Side-chain variants of a minibinder against a Flavobacteriales peptidase

The target was a peptidase from Flavobacteriales, modelled with the sequence: MPTLFLPLIVLLLIFNNQYTEISSKDYSKFHKEAKQFCNQNDMSQDYYFLIDLSVHSGKNRFFVYDFAQNKILMQNLVTHGACDVFEDNLEKYHKTKFDSRVDSHCSMKGKFKIGNRDVSSWGINVKYWLHGLENTNKTAEERVVVLHSWSKVSDKEIYPLYSPLSWGCSAVSNAFMEKLDGKLKATQKPVLLWIIE

The starting design was a minibinder of 78 residues: SALAGRKGLNLEELKEEKEKAEQALEEATTNEERKKIIKDFVKLVMVNKDQVSIEDQEDLVMEFMMVLFIIEMEDALQ

The predicted pose of the binder on its target:
């Protein structure tokens, strides 16, 4: 009983660790470009946030990358925008659509400057304003597209299940937002958030 | 629906319509009824978007969008 039982537990733990590492994508080109961009635009050169919305919403797709250590410090789930909720199909959960128009409720891609901390009615009651730096996302403030948390977002991968849709915002779990807020509050220069497809 | 197209509602009137939609959801017996109730209310909010802030729109709709998500996931498993 004890001998056979112990190997099975160890194999399960090893499989879980290996599965997590195998799922990682290579973002090195984005990390290099982000570092150059932050240097050129007087933004924080400590770290940046990368969100890859081409990844399934049940997998980690929000990454905090440390420039000095050249590694991802932490990662988690994040929502994408609903776009047209009247579509009677599941495509809106499968694939992110991008549309910067006011009232589209779609996601926006591109580089953002993370702005002021403010009070949210959602999650841990903290939001950060996002200021678009590209033509694809210049309407972020007008649309009130912010970074915040929501109790309905998991702090663990749930694949193949989906995360719920947002009204266009980037919403994360409460636990993850506490970690993001801690880093952002300690940072003096604006931090880059880059949303890619 | 023509009722979902009503304009001129302020925030307090939209909150009253939300409460009516919540009651209708409790009384509904099929997921098709529930989906219709949700979509009609979301459309009502969108038609009145100029009467409320974007943050108020989000506060009005997001619980309903979560219910729609659950229903659509249930339908996909059948």
């Amino acid at each position: 009983m004890p001998t056979l039982f112990l190997p099975l537990i160890v194999l399960l733990l090893i499989f879980n660790n290996q599965y997590t590492e195998i799922s990682s994508k290579d973002y090195s080109k984005f990390h290099k470009e982000a570092k150059q961009f932050c240097n050129q635009n007087d933004m924080s050169q400590d770290y940046y946030f990368l969100i890859d919305l081409s990844v399934h919403s049940g997998k980690n797709r929000f990454f905090v990358y440390d420039f000095a250590q050249n590694k991802i410090l932490m990662q988690n789930l994040v929502t994408h925008g609903a776009c047209d909720v009247f579509e009677d199909n599941l495509e809106k959960y499968h694939k992110t659509k991008f549309d910067s128009r006011v009232d589209s409720h779609c996601s926006m891609k591109g580089k953002f400057k993370i702005g002021n901390r403010d009070v949210s009615s959602w999650g841990i009651n903290v939001k950060y304003w996002l200021h678009g730096l590209e033509n694809t996302n210049k309407t972020a403030e007008e649309r009130v597209v912010v970074l915040h948390s929501w109790s309905k977002v998991s702090d663990k991968e749930i694949y193949p299940l989906y995360s719920p849709l947002s009204w266009g915002c980037s919403a994360v779990s409460n636990a993850f937002m506490e970690k993001l807020d801690g880093k952002l509050k300690a940072t003096q220069k604006p931090v880059l958030l880059w949303i890619i497809e | 629906s023509a009722l979902a197209g009503r304009k001129g509602l302020n925030l307090e009137e939209l909150k009253e319509e939300k409460e009516k939609a919540e009651q209708a959801l409790e009384e509904a017996t099929t997921n098709e009824e529930r989906k219709k109730i949700i979509k009609d209310f979301v459309k009502l909010v969108m038609v009145n978007k100029d009467q409320v802030s974007i943050e108020d729109q989000e506060d009005l709709v997001m619980e309903f969008m979560m219910v729609l998500f659950i229903i659509e996931m249930e339908d996909a498993l059948q």

Every structure and outcome described here was predicted by computation, and none rests on a binding measurement.

The first step, M62->Q in the binder's third helix, was predicted to be harmful. Methionine had rested against target residues W122, W150 and S166. Of these, glutamine kept only W150, although it formed a hydrogen bond to the target backbone at L165, and binder E58 gained another at W167. The new polar contacts apparently did not make up for the lost packing between the tryptophans. The starting design remained the parent, the best design so far and the basis for the next mutation.

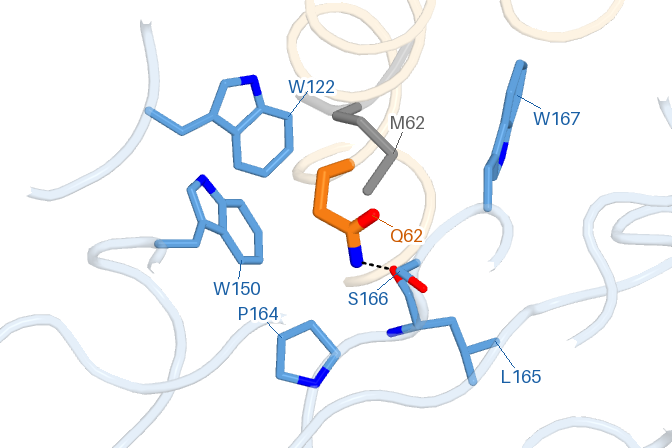
M62->Q is shown near W122, W150 and L165, with the old side chain in gray, the new one in orange and these and other target residues in blue. The close-ups each come from a single predicted structure, whose polar contacts are dashed; the text follows the consensus of the predictions, so the two can differ.

With M62->A, predicted affinity decreased. Alanine reached only target W150, and a methyl group was probably too small for the space methionine had occupied. Some contacts appeared elsewhere, but binder D59 lost its hydrogen bond to target S121, and binder F69 came away from target S163 and P164.

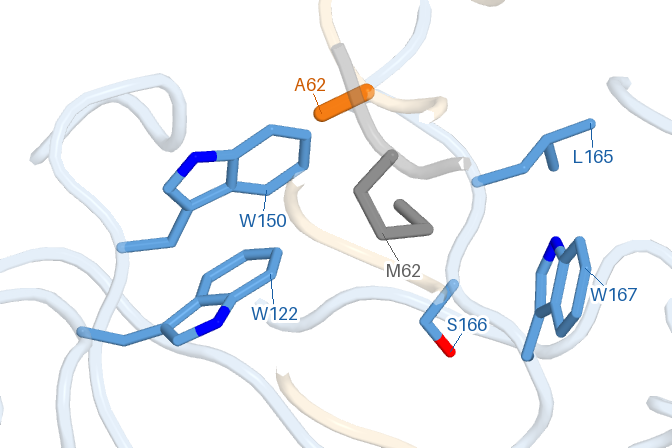
M62->A is shown with target W122, W150 and S166.

The variant E55->F, earlier in the same helix, was predicted to bind more weakly than the parent. Glutamate had formed a salt bridge with target K127 and leaned on V144. Phenylalanine spread across target K127, W129, V144 and V146, but could not pair with the lysine's charge, and binder I54 and F69 each lost some packing. This suggested that the charge pair was worth more here than a broader nonpolar contact.

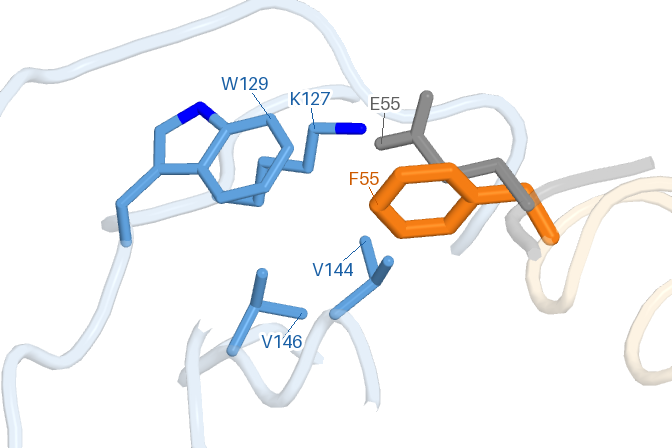
E55->F is shown with target K127, W129, V144 and V146.

The double mutation D59->E/M62->Q was predicted to be very harmful. Aspartate 59, also in the third helix, had hydrogen-bonded to target S121 and W122, whereas glutamate kept the S121 bond and merely lay against W122. Glutamine 62 touched target W122 and W150 but not S166, and binder M65 lost contact with target W167. The pair fared worse than M62->Q alone, perhaps because both mutations altered the surroundings of W122.

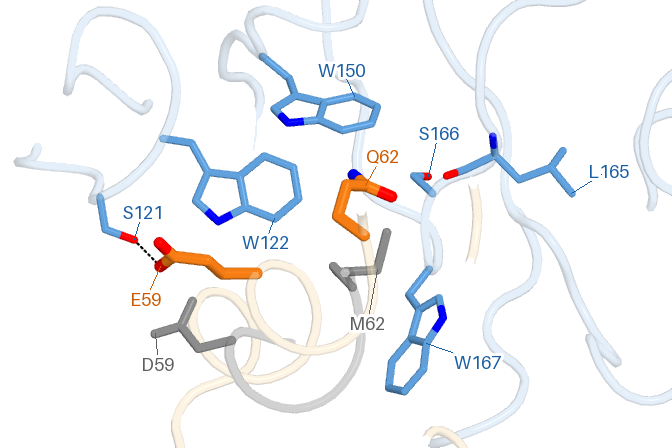
D59->E/M62->Q is shown with target S121, W122, W150 and W167.

Predicted affinity decreased with M62->W. The new ring met target W122 and W150 but gave up S166. The salt bridge from binder K35 to target D88 also disappeared, as did the hydrogen bond from binder D59 to target S121. A large, rigid ring may have fitted this aromatic site less well than the flexible methionine chain.

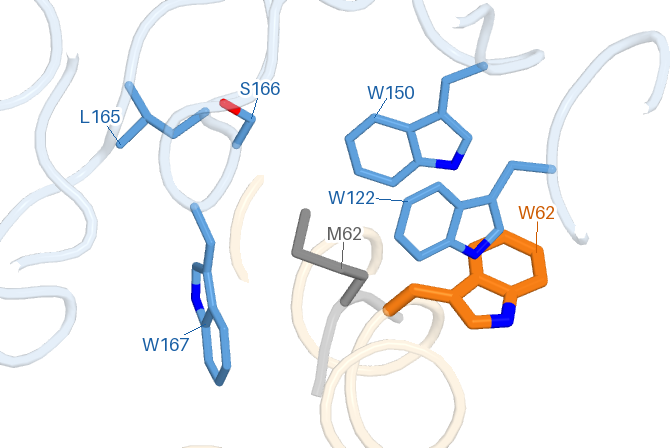
M62->W is shown beside target W122, W150 and S166.

The next step, M62->L, was predicted to be harmful. Leucine retained methionine's partners, target W122, W150 and S166. Binder D59 and M65 gained packing, while binder M73 lost target Y93. These contacts did not clearly explain the result, although they suggested that hydrophobicity alone was insufficient and that methionine's unbranched shape mattered.

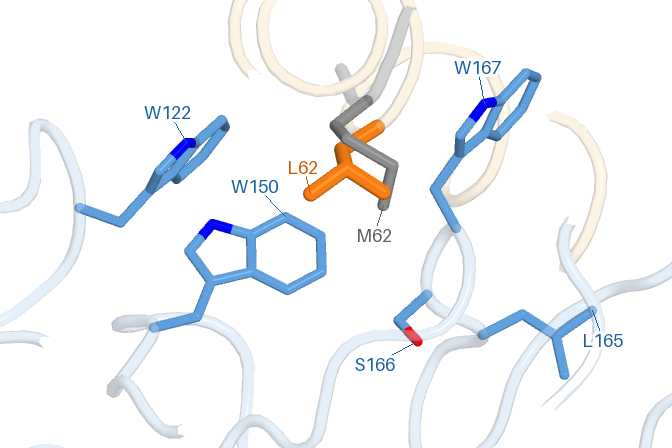
M62->L is shown among target W122, W150, L165 and S166.

The variant M66->G, one helical turn further along, was predicted to bind more tightly and became the parent. Methionine had lain against target K152 and P164, whereas glycine only grazed W150 and K152, and no contact was gained elsewhere. The long side chain may have crowded this part of the target, but the contacts alone did not account for the improvement.

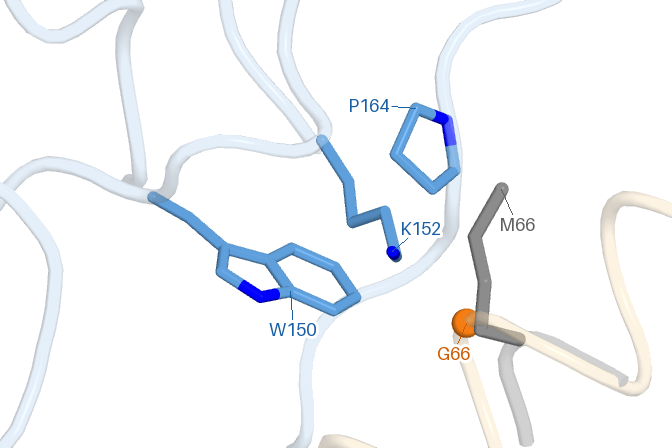
M66->G is shown with target W150, K152 and P164.

On this parent, Q57->T in the third helix was predicted to be harmless, leaving affinity about the same. Glutamine had made only glancing contact with target H105 and W167, and threonine made no lasting contact, so there was apparently little to lose. Binder M46 shifted from target F86 to H105, and binder K39 lost its salt bridge to target D88. The mutation was not carried forward.

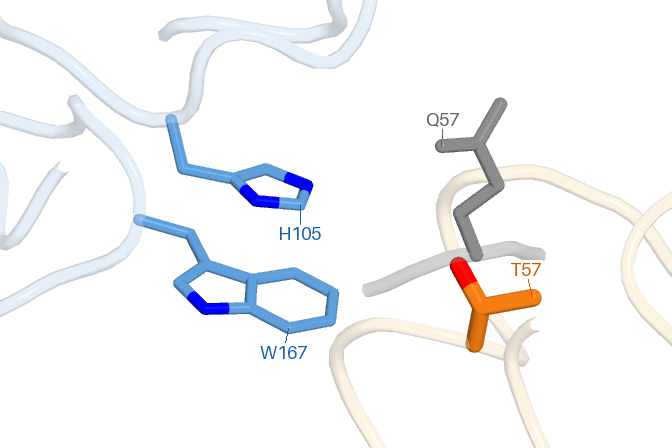
Q57->T is shown near target H105 and W167.

Predicted affinity decreased with E72->R, a charge reversal late in the third helix. Glutamate had formed a salt bridge with target K92 and a hydrogen bond to Y93, while sitting near the like charge of D88. Arginine paired with D88 instead, kept the Y93 bond and added hydrogen bonds to the target backbone at V85 and E87, but it placed a positive charge beside K92. Of the target's opposing charges here, K92 appeared to be the better partner.

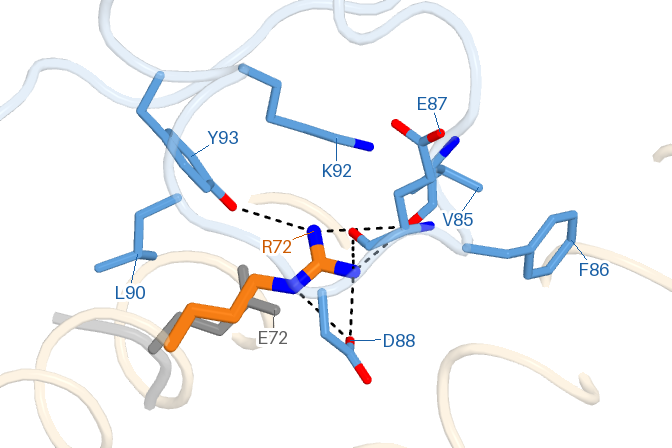
E72->R is shown with target V85, E87, D88, K92 and Y93.

The mutation E63->G, in the middle of that helix, left predicted affinity essentially unchanged. Glutamate had rested on target W122, which glycine scarcely reached. Binder M65 gained target S166, and binder K43 lost target F86. The side chain at position 63 seemed to contribute little on balance, and the parent was kept.

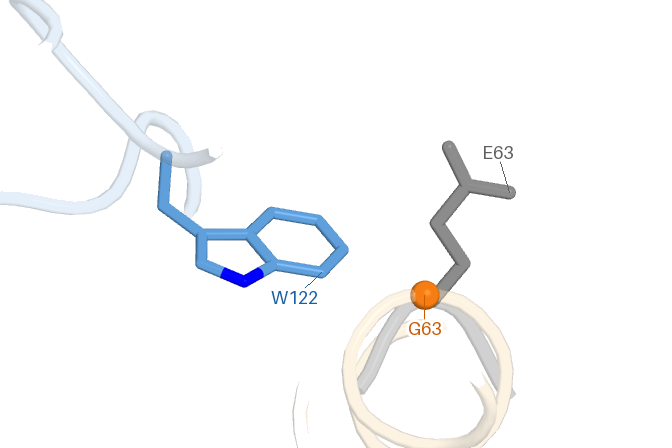
E63->G is shown beside target W122.

The variant Q57->I was predicted to bind more weakly. Isoleucine settled against target W167, which glutamine had only brushed, while binder V42 lost its own contact with that ring. Binder M46 moved from target F86 to H105, but it had done so with threonine too, without a net penalty. The larger isoleucine may therefore have disturbed the existing packing around W167.

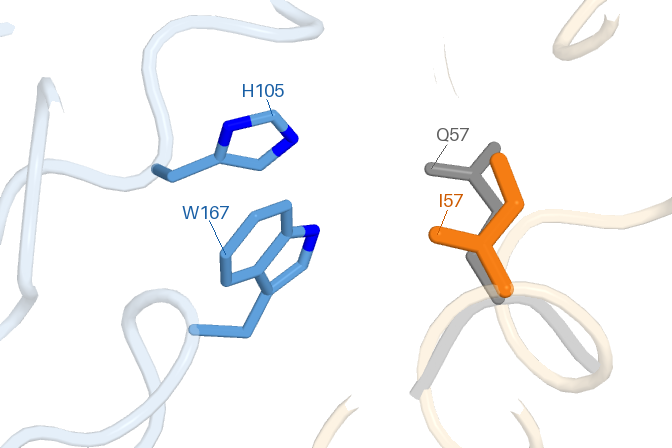
Q57->I is shown with target H105 and W167.

Made alone, D59->E was predicted to be harmless, but offered no gain and was not retained. The longer acid kept the hydrogen bond to target S121 and lost the one to W122, which binder E58 took over, possibly in compensation. The large penalty of D59->E/M62->Q may thus have depended on the combination, although the two steps had different parents.

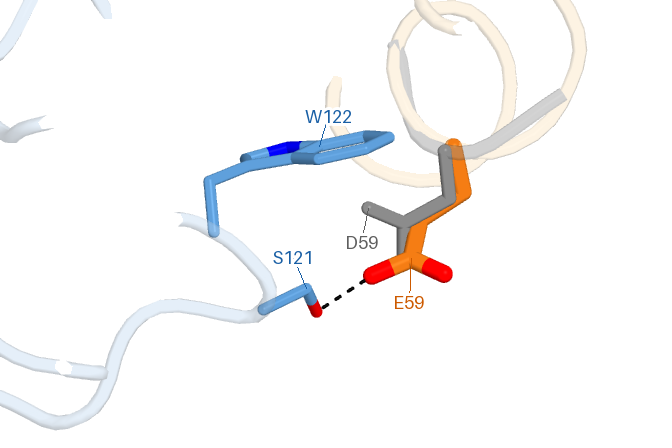
D59->E is shown with target S121 and W122.

In the binder's second helix, V42->I was predicted to be helpful, and it joined M66->G in the parent. Valine had touched target F86 and W167. Isoleucine kept both and also reached V85, while binder M65 gained target S166. The extra carbon probably filled this hydrophobic patch more completely while preserving the branched shape of valine.

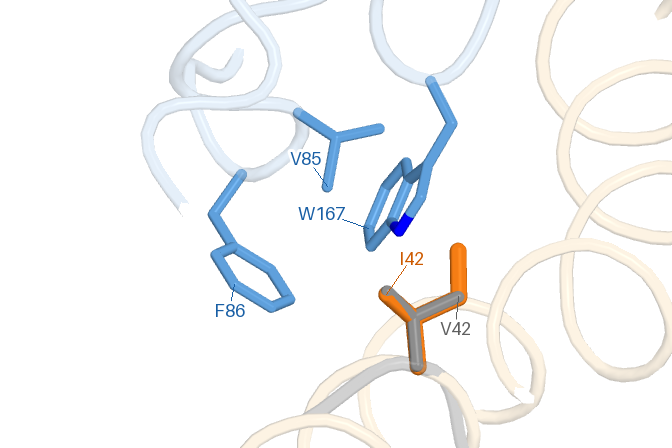
V42->I is shown among target V85, F86 and W167.

Against the new parent, M62->E was predicted to be harmful. Methionine here contacted target W122 and W150, and glutamate kept both while adding a hydrogen bond to W150. That bond probably did not repay the cost of drawing a charge out of water and placing it between aromatic rings. Methionine was retained.

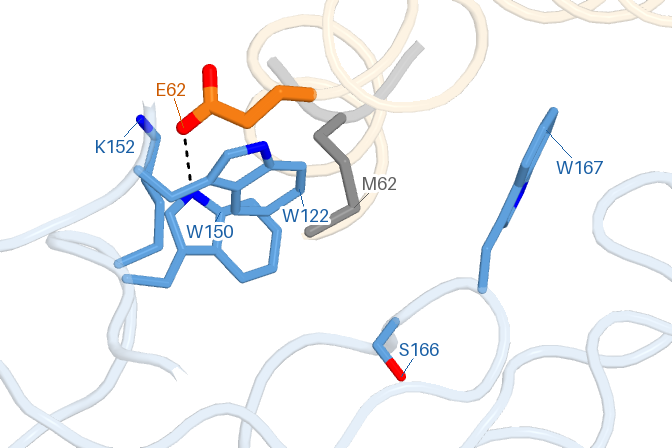
M62->E is shown with target W122, W150 and K152.

Predicted affinity stayed about level with K39->R in the second helix. Lysine had lain along target F86, hydrogen-bonded to its backbone and formed a salt bridge with D88. Arginine kept the F86 packing and the salt bridge, exchanging the backbone bond for packing against D88. Either long, positive side chain seemed adequate, and the parent kept its lysine.

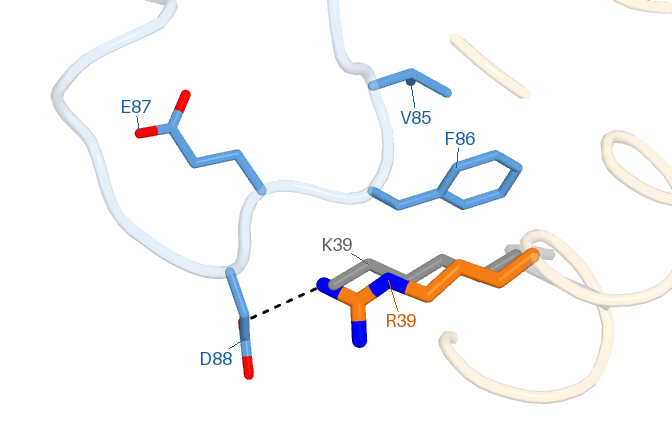
K39->R is shown near target F86 and D88.

With M46->L/F69->H, predicted affinity increased, and both mutations were kept. In the second helix, leucine 46 met target F86 and W167 as methionine had. In the third, histidine 69 preserved phenylalanine's packing with target Y93, S163 and P164, and replaced its packing against Y162 with a hydrogen bond to that residue's backbone. Binder Q57 also gained a hydrogen bond to target W167, and binder M73 reached target L161. A ring that can both pack and hydrogen-bond plausibly suited this target loop, but neither mutation was tested alone, so the gain could be assigned only to the pair.

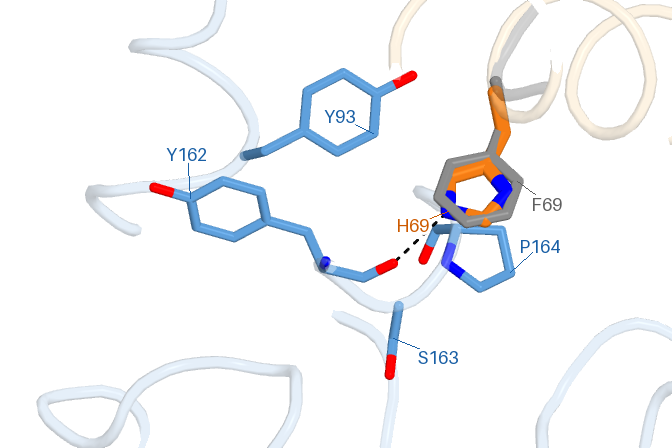
F69->H is shown with target Y93, Y162, S163 and P164.

The best design of the series carried V42->I/M46->L/M66->G/F69->H. It was predicted to bind far more tightly than the starting design, and its interface was modelled with confidence.

Its sequence was: SALAGRKGLNLEELKEEKEKAEQALEEATTNEERKKIIKDFIKLVLVNKDQVSIEDQEDLVMEFMGVLHIIEMEDALQ

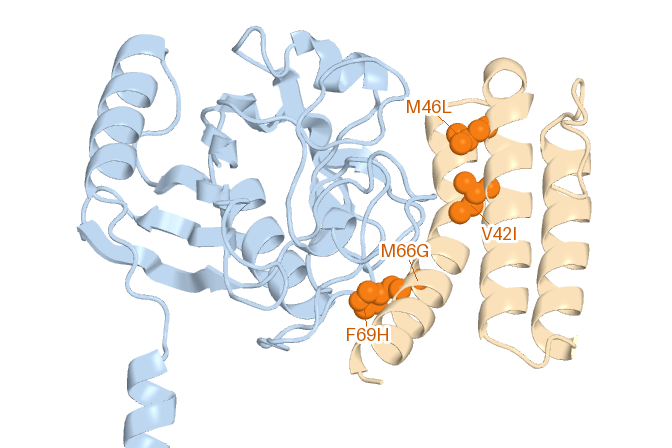
The whole final complex is shown with the target in pale blue, the binder in pale orange and the side chains that differ from the start as orange spheres.

Taken together, the predictions favored a binder that fitted nonpolar side chains to the aromatic residues of the target's loops. Position 62, against target W122 and W150, did best as methionine, ahead of alanine, leucine, tryptophan, glutamine and glutamate. Target V85, F86 and W167 were covered by binder I42, L46, V61 and M65, with isoleucine preferred to valine at 42. Binder H69, favored in combination with L46, lay with M73 against target Y93 and the loop from L161 to P164. At position 66, glycine was preferred to methionine.

Around this core, the predictions favored glutamate at binder positions 55 and 72, opposite target K127 and K92. They accepted lysine or arginine at 39, opposite target D88, and either acid at 59, opposite target S121, provided M62 was in place. They argued against replacing M62, exchanging E55 for phenylalanine, reversing the charge at 72 or placing isoleucine at 57, even where such mutations created new contacts.